# Nanobody mutations against a Microcystis pentapeptide repeat protein

The target was a pentapeptide repeat family protein from Microcystis, possibly a single domain of it. The site lay in loops, mostly near its N-terminus, and mixed hydrophobic side chains with charged residues and accessible backbone.

Target sequence: MLPADLKGANLEGANLEKVYLCGADLQGANLQGANLEGALIDGANLTGANLSHSILKNSRLIAANFQGANLKYANLENALVDHANLGYIN

Starting nanobody (VHH): EVQLVESGGGLVQPGGSLRLSCVGSGRTSNIIVTGWYRQAPGQEPEFLARIEWRGSTYYADSVKGRFTISRDLAKSTVYLQMDYLKPEDTAVYYCNALLSGYAGNAWGQGTQVTVSS

Here is the predicted structure of the unmutated complex.
């Protein structure tokens, strides 16, 4: 399956509950305030993405790359973050 | 649960224009992003353009200035206006939708665009 190309996408406030984004390119995407509850985001490139105030409760983020991402005030309750790259996050 | 159907392809001379349509049906309220891709024989698929849920648009450098994505929400339809067409634009064009709710991505079956004199 071709991974989604969402580089720089403006998804502020979007309802992305239970969305399939495994392997997606979300580099620099604006996900501020987005609802990603239960989303599948394994292996996605979220470098530089703005996830501030987002809901990531119960999501899967295994091996996702969050380098340089903004996670201020994000809700990560029960998120699976094994092997995620969290370097230089805010 | 979301189906996408492309139309509007065909044979056009270099310098010509075509407008592609992507009509959605089913649970179209789950659509978050609609985009256009193309694939020429023997090549990798190429992202062209997308329109996001709040209406903002994004274009690949290869088509910026020549292609315009737009939508008609009442008809659940996304368009790709293609101007100044070149032989290298010859490909099958696909629309794709990112869906909430574990539906995965939806893909159309494609529409052929051929640019030749």
């Amino acid at each position: 399956m071709l991974p989604a190309d969402l580089k720089g996408a403006n998804l502020e406030g979007a309802n992305l509950e239970k969305v399939y984004l495994c392997g997606a390119d979300l580099q620099g995407a604006n996900l501020q305030g987005a609802n990603l509850e239960g989303a599948l985001i394994d292996g996605a490139n979220l470098t530089g993405a703005n996830l501030s105030h987002s809901i990531l409760k119960n999501s899967r983020l295994i091996a996702a790359n969050f380098q340089g991402a903004n996670l201020k005030y994000a809700n990560l309750e029960n998120a699976l973050v094994d092997h995620a790259n969290l370097g230089y996050i805010n | 649960e979301v189906q996408l159907v492309e139309s509007g392809g065909g044979l056009v001379q270099p310098g010509g224009s075509l407008r592609l349509s992507c009509v959605g049906s089913g649970r179209t309220s789950n659509i978050i992003v609609t985009g256009w891709y193309r694939q020429a024989p023997g090549q990798e698929p190429e992202f062209l353009a997308r329109i996001e849920w709040r209406g903002s648009t994004y274009y690949a450098d290869s088509v910026k200035g020549r292609f315009t994505i737009s939508r008609d929400l009442a008809k659940s339809t996304v368009y790709l206006q293609m101007d100044y067409l070149k032989p290298e634009d010859t490909a099958v064009y696909y629309c794709n939708a990112l869906l909430s709710g574990y539906a995965g991505n939806a893909w159309g079956q494609g529409t052929q665009v051929t640019v030749s004199s």

Residues are numbered sequentially along each chain, not by an antibody scheme. All structures and binding changes here were computed, and none was measured. Every mutation was in the binder, and each mutant was made from and compared with the current lead, initially the starting nanobody.

## 1. W53F+Y102S

In CDR2, W53 rested against target G13 and A14. In CDR3, Y102 packed against target K18 and L40 and hydrogen-bonded to the backbones of K18 and G38. With both mutations made, predicted binding was comparable, and the current lead stayed.

F53 lay against target L11 and A14, while S102 only grazed K18, V19 and Y20. The smaller ring apparently served at 53, and the tyrosine's contacts seemed dispensable in this pairing.

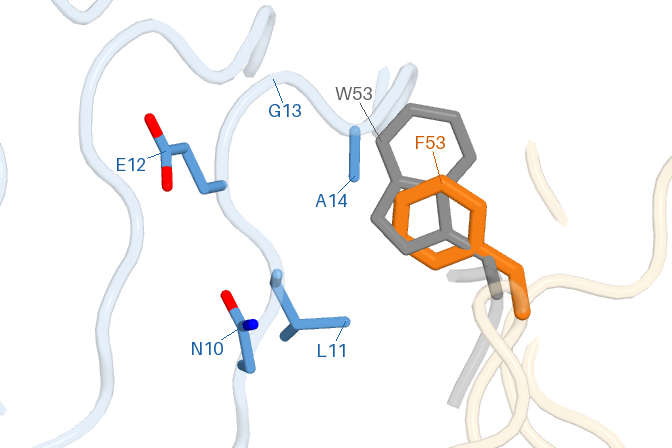
W53F near target L11, G13 and A14, with the old side chain gray, the new one orange and target residues blue. In every panel, a dashed line is a polar contact in that particular model; a bond that most other predictions lack is treated as absent in the text.

## 2. I32M+L99D

I32 in CDR1 sat against target L16, and L99 in CDR3 lightly touched target V19. These mutations were expected to lower affinity and were dropped.

The mutant could not be placed reliably on the target. Methionine may have fitted L16 less well, or aspartate may have been unwelcome near a hydrophobic surface, but the two effects were not separated.

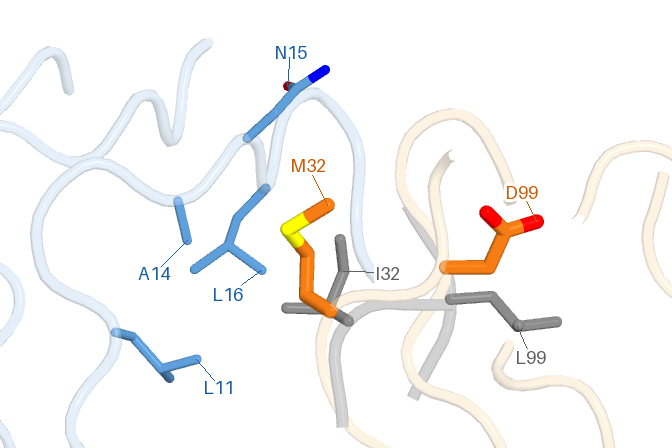
I32M+L99D, shown with target L11, A14, N15 and L16.

## 3. L98R

L98 in CDR3 packed against target V19 and L21. The predicted effect of L98R was to weaken binding greatly, and it was not kept.

No dependable binding geometry emerged. Arginine probably forced a long, charged side chain into a hydrophobic patch, where the cost of shedding its water would go unrepaid.

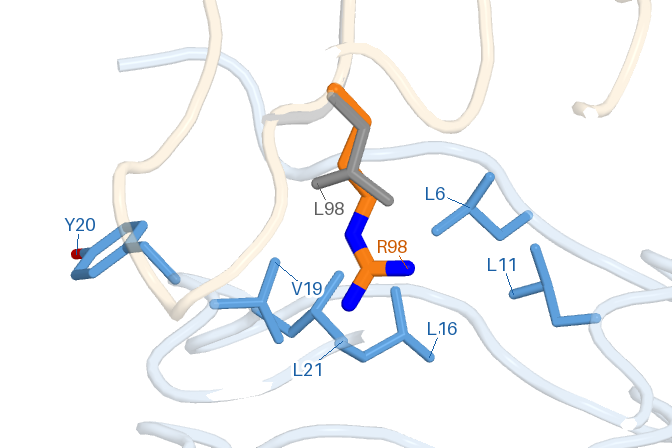
L98R laid onto the earlier design's pose, among target L6, L16, V19 and L21.

## 4. L99M

Binder L99 had only marginal contact with target V19. Introducing L99M was predicted to leave binding intact, so the current lead was unchanged.

M99 skimmed V19 just as leucine had. Exchanging one hydrophobic side chain for another at the edge of the interface apparently mattered little.

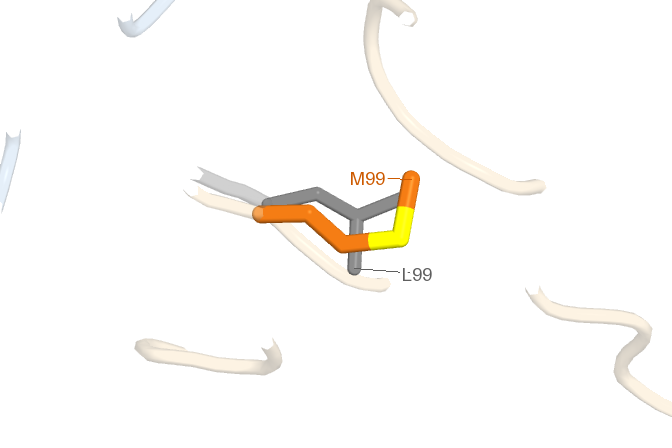
L99M, with no target residue close enough to be drawn.

## 5. R50T+Y102R

R50 in CDR2 hydrogen-bonded to the backbone of target D5 and K7 and lay against L6 and A9. Binder Y102 contacted target K18, G38 and L40. The variant was predicted to lose much of its affinity and was set aside.

Its placement was uncertain. Threonine is too short to reproduce arginine's reach, which made R50T a plausible cause, especially as serine had been tolerated at 102. However, R102 might also have been repelled by target K18.

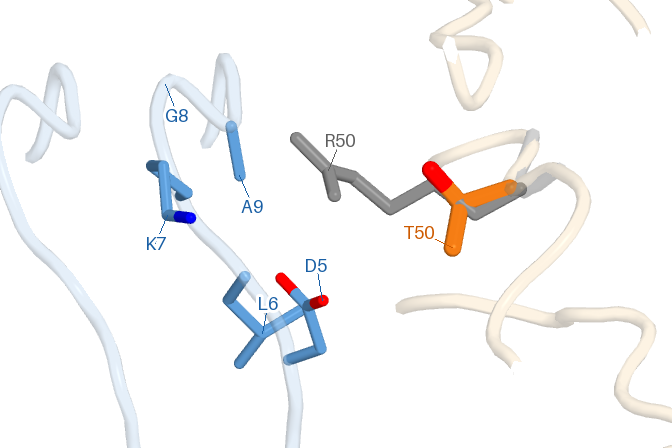
R50T laid onto the earlier design's pose, beside target D5, L6, K7 and A9.

## 6. Y58H+S100Y+Y102F

Y58 in CDR2 brushed target K7, S100 in CDR3 brushed N15 and E17, and Y102 engaged K18, G38 and L40. With all three replaced, binding was likely to be far poorer in the model, and the current lead stayed.

The complex had no trustworthy arrangement. A bulky ring at 100 may have crowded the loop, and F102 lacked a hydroxyl to offer target G38, but no single mutation could be blamed.

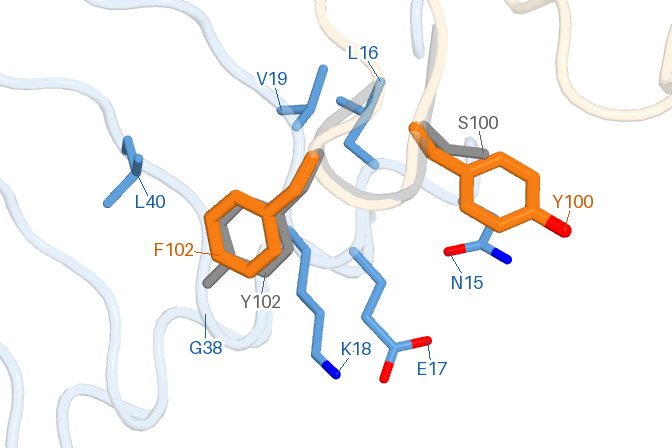
S100Y and Y102F, shown with target N15, E17, K18, G38 and L40.

## 7. Y58D+L98D+L99N

Binder L98 rested on target V19 and L21, while Y58 and L99 made glancing contact with target K7 and V19, respectively. These mutations were expected to lower affinity sharply and were discarded.

The model could not settle on a bound position. As with L98R, a charge facing the hydrophobic patch was a likely cause, though the other two mutations may have contributed.

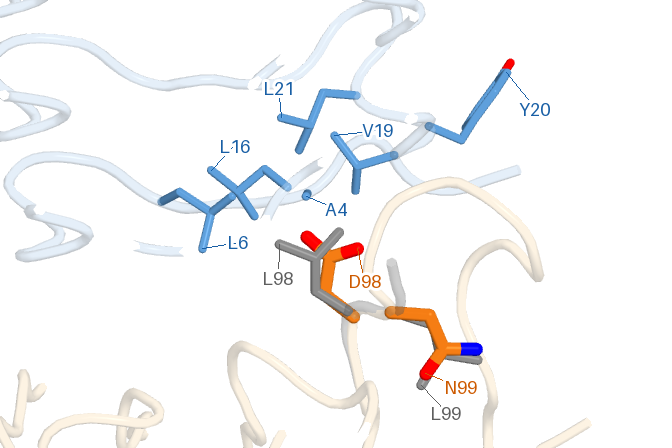
L98D and L99N laid onto the earlier design's pose, near target L6, L16, V19 and L21.

## 8. G101W

G101 in CDR3 formed a backbone-to-backbone hydrogen bond with target E17. In the prediction, G101W left binding about as it was, and it was not adopted.

W101 kept that bond and laid its ring against target E17 and K18, while binder framework residue W107 lost contact with target L2. There was evidently room for a large side chain, although the gain may have been offset by the loss.

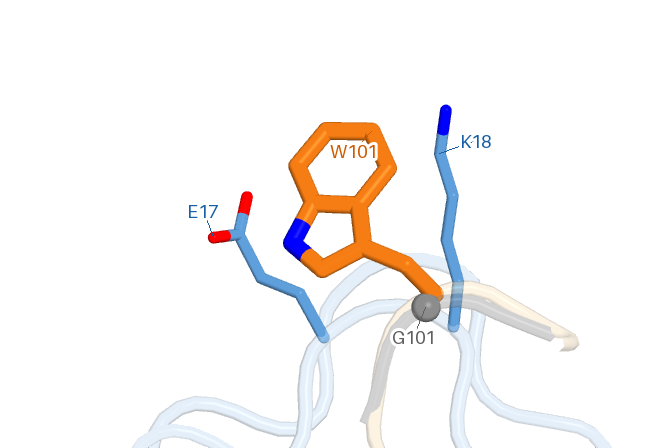
G101W beside target E17 and K18.

## 9. L98I+G101L

Binder L98 packed against target V19 and L21, and G101 met target E17 through its backbone. Introducing both mutations was predicted to raise binding, and this mutant became the current lead.

I98 retained the contact with L21, and L101 added packing against E17 while preserving the backbone bond. Binder Y102 stopped packing against target K18 and L40. A better-seated CDR3 might account for the gain, but the contacts did not clearly explain it, and neither mutation was tested alone.

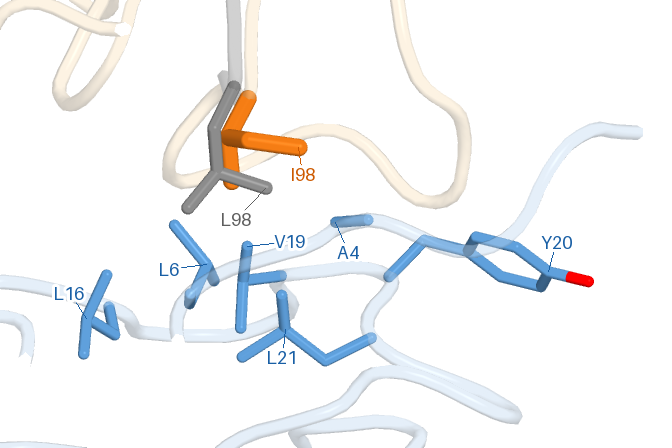
L98I among target A4, L6, L16, V19 and L21.

## 10. A103Y

A103 in CDR3 only just reached target K18, Y20 and L40. The A103Y variant was predicted to gain a great deal of affinity and became the current lead.

Y103 packed against target K18 and L40 and hydrogen-bonded to the backbone of G38, the role binder Y102 had played at the start. Tyrosine probably suited this spot because its ring could cover leucine and the hydrocarbon part of lysine while its hydroxyl reached the backbone.

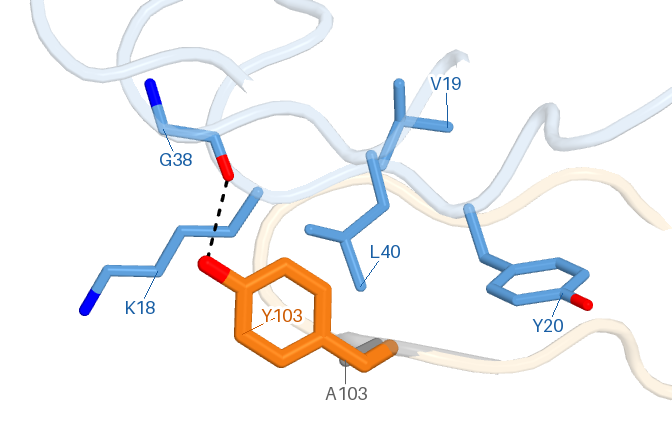
A103Y with target K18, V19, Y20, G38 and L40.

## 11. Y58G+Y103E+N105Q

Binder Y103 contacted target K18, G38 and L40, while Y58 grazed target K7 and N105 in CDR3 grazed Y20. With these mutations made, predicted binding was far poorer, and they were dropped.

Neither G58 nor E103 held a lasting contact, and Q105 merely brushed target L2 and A4. New contacts elsewhere, including binder E52 with target L11 and binder I98 with target L6, did not compensate. Losing the ring at 103 was the likeliest cause.

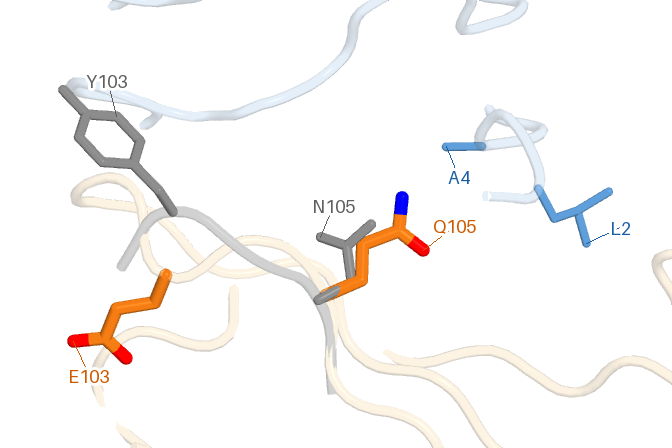
Y103E and N105Q with the old binder laid onto the new pose, shown with target L2 and A4.

## 12. N105I

Binder N105 had a faint contact with target Y20. N105I was expected to leave affinity intact, and the current lead was retained.

I105 packed against Y20, binder S100 met target N15, and binder Y102 gained a backbone bond with target K18. Binder I98, however, lost its packing against target L21, so the changes may have cancelled out.

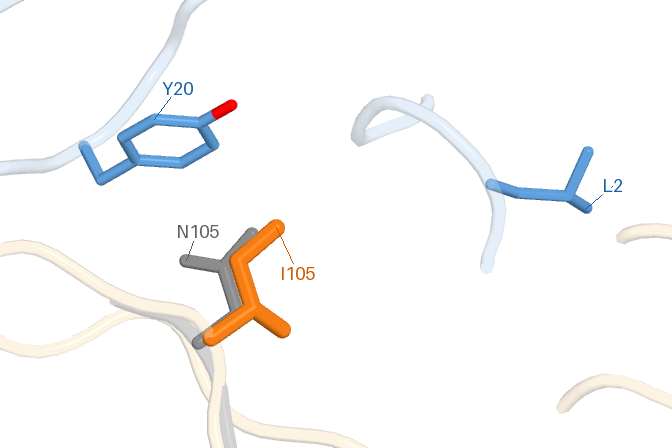
N105I near target L2 and Y20.

## 13. I32L+Y102E

Binder I32 lay against target L16, and Y102 by now only skimmed target K18, V19 and Y20. Their replacement greatly weakened predicted binding and was not carried forward.

L32 still packed against L16, and E102 grazed K18. Binder R54 and S100 even gained hydrogen bonds to the backbone of target E12 and N15, respectively. These contacts did not explain the loss, and either mutation could have been responsible.

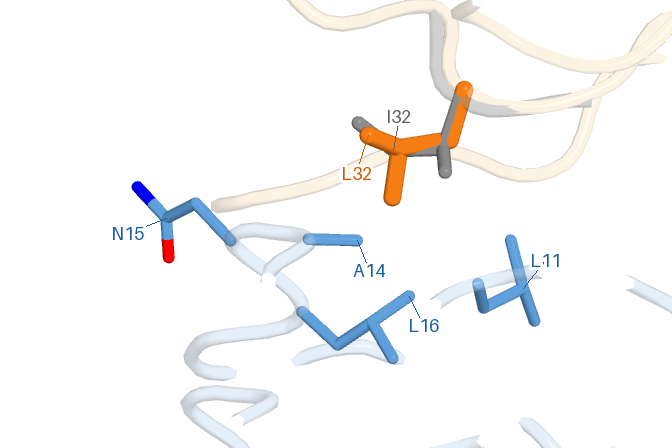
I32L beside target L11, A14, N15 and L16.

## 14. Y103E

Binder Y103 covered target K18 and L40 and bonded to the backbone of G38. Introducing Y103E alone was predicted to lower binding sharply, so tyrosine stayed.

E103 made no persistent contact, not even with the oppositely charged K18. This suggested that the site rewarded ring packing and a well-placed hydroxyl over charge pairing, and that Y103E could have accounted for the loss in mutant 11.

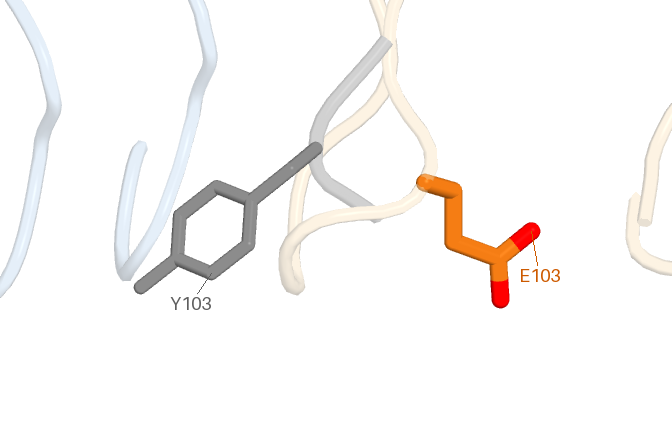
Y103E with the old binder laid onto the new pose and no target residue close enough to be drawn.

## 15. L99I+L101Y+N105I

Binder L99 brushed target V19 and Y20, L101 packed against E17 and bonded to its backbone, and N105 brushed Y20. The variant was predicted to gain affinity and became the current lead.

Y101 kept the backbone bond, added hydrogen bonds to target N15 and E17, and packed against E17 and K18. I105 lay against target M1 and Y20, while I99 remained peripheral. Binder Y102 gained a backbone bond with target K18, and Y103 reached target V19. Tyrosine's combination of ring and hydroxyl plausibly helped at 101, particularly as N105I alone had been neutral, but its share was not isolated.

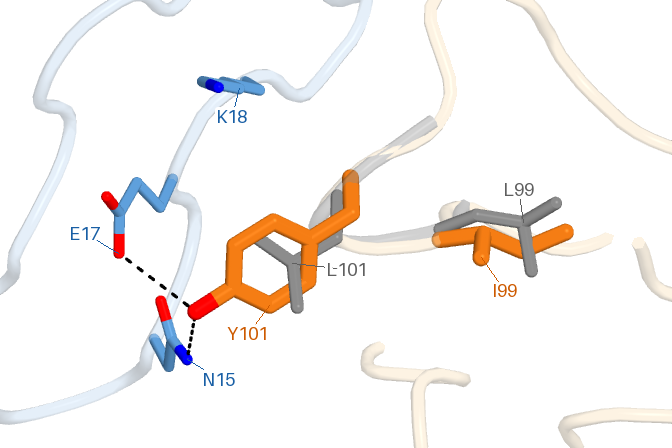
L101Y and L99I, shown with target N15, E17 and K18.

## 16. I98M+S100Q+G104T

Binder I98 now packed against target A4 and L21. In the same loop, S100 lightly touched target N15, E17 and V19, and G104 lightly touched Y20. With all three mutated, modelled binding was far poorer, and the current lead stayed.

M98 lay against target L6 and L21, Q100 bonded to the backbone of N15, and T104 stayed marginal. Binder Y103 gained a backbone bond with target K18, but Y102 lost its own, and Y101 lost its side-chain bond to E17 and its packing against K18. The mutations may together have shifted CDR3 out of its preferred fit.

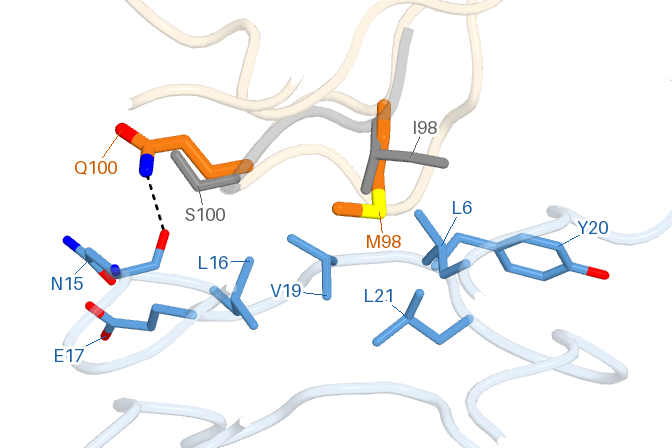
I98M and S100Q among target L6, N15, E17, V19 and L21.

## 17. I98E+Y101L

Binder I98 rested on target A4 and L21, while Y101 engaged N15, E17 and K18. These mutations were expected to lower affinity greatly and were not kept.

No reliable bound arrangement was found. Leucine at 101 gave up the hydroxyl but had served in earlier leads, so the charge at 98 was the more likely culprit.

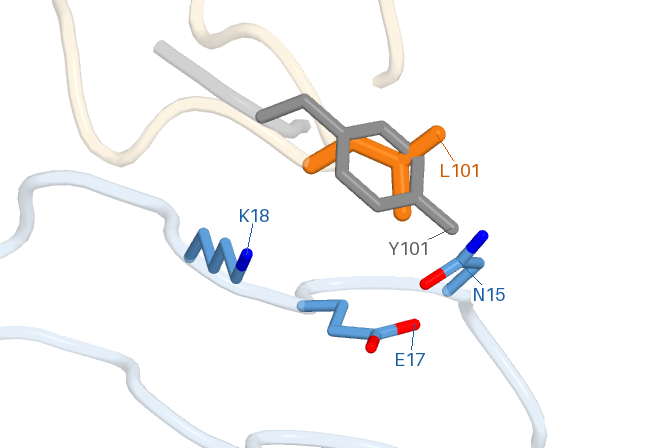
Y101L laid onto the earlier design's pose, beside target N15, E17 and K18.

## Final design and what the predictions favored

The best design was mutant 15, which carried L98I+L99I+G101Y+A103Y+N105I relative to the start. Its predicted binding was far better than the starting nanobody's, and its interface was modelled with confidence.

Final sequence: EVQLVESGGGLVQPGGSLRLSCVGSGRTSNIIVTGWYRQAPGQEPEFLARIEWRGSTYYADSVKGRFTISRDLAKSTVYLQMDYLKPEDTAVYYCNAIISYYYGIAWGQGTQVTVSS

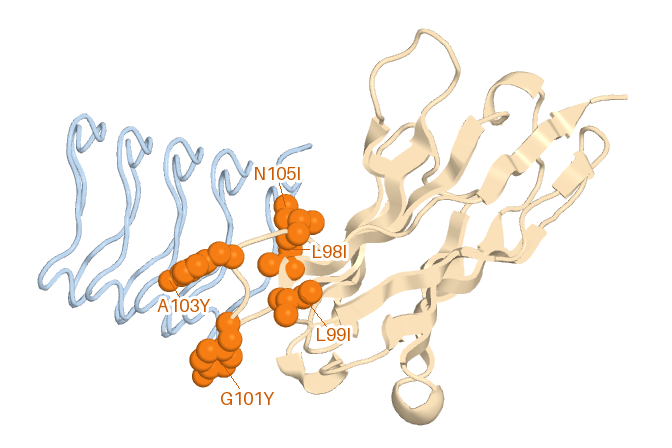
The final complex, with the target pale blue, the binder pale orange and side chains that differ from the start as orange spheres.

The predictions most clearly favored tyrosine at binder position 103, covering target K18, V19 and L40 and bonding to the G38 backbone. They also favored a branched hydrophobic residue at 98, facing target L21. The best design had tyrosine at 101 to meet target N15, E17 and K18, and isoleucine at 105 against M1 and Y20, though neither was shown to help alone. Positions 101 and 102 also held the target through backbone hydrogen bonds.

Outside CDR3, the final model relied on binder R50, which bonded to the backbone of target D5 and K7 and formed a salt bridge with D5. Binder E52 and W53 lined the target stretch from A9 to A14, I32 and V33 covered target L16 and L6, and framework Y37, P45 and W107 surrounded target L2. Most of these were never varied.

The predictions argued against charge at 98 and glutamate at 103. Replacing I32 or R50, or enlarging S100, also accompanied predicted losses, though only alongside other mutations. Overall, they favored hydrophobic and aromatic packing supported by hydrogen bonds to the target's backbone.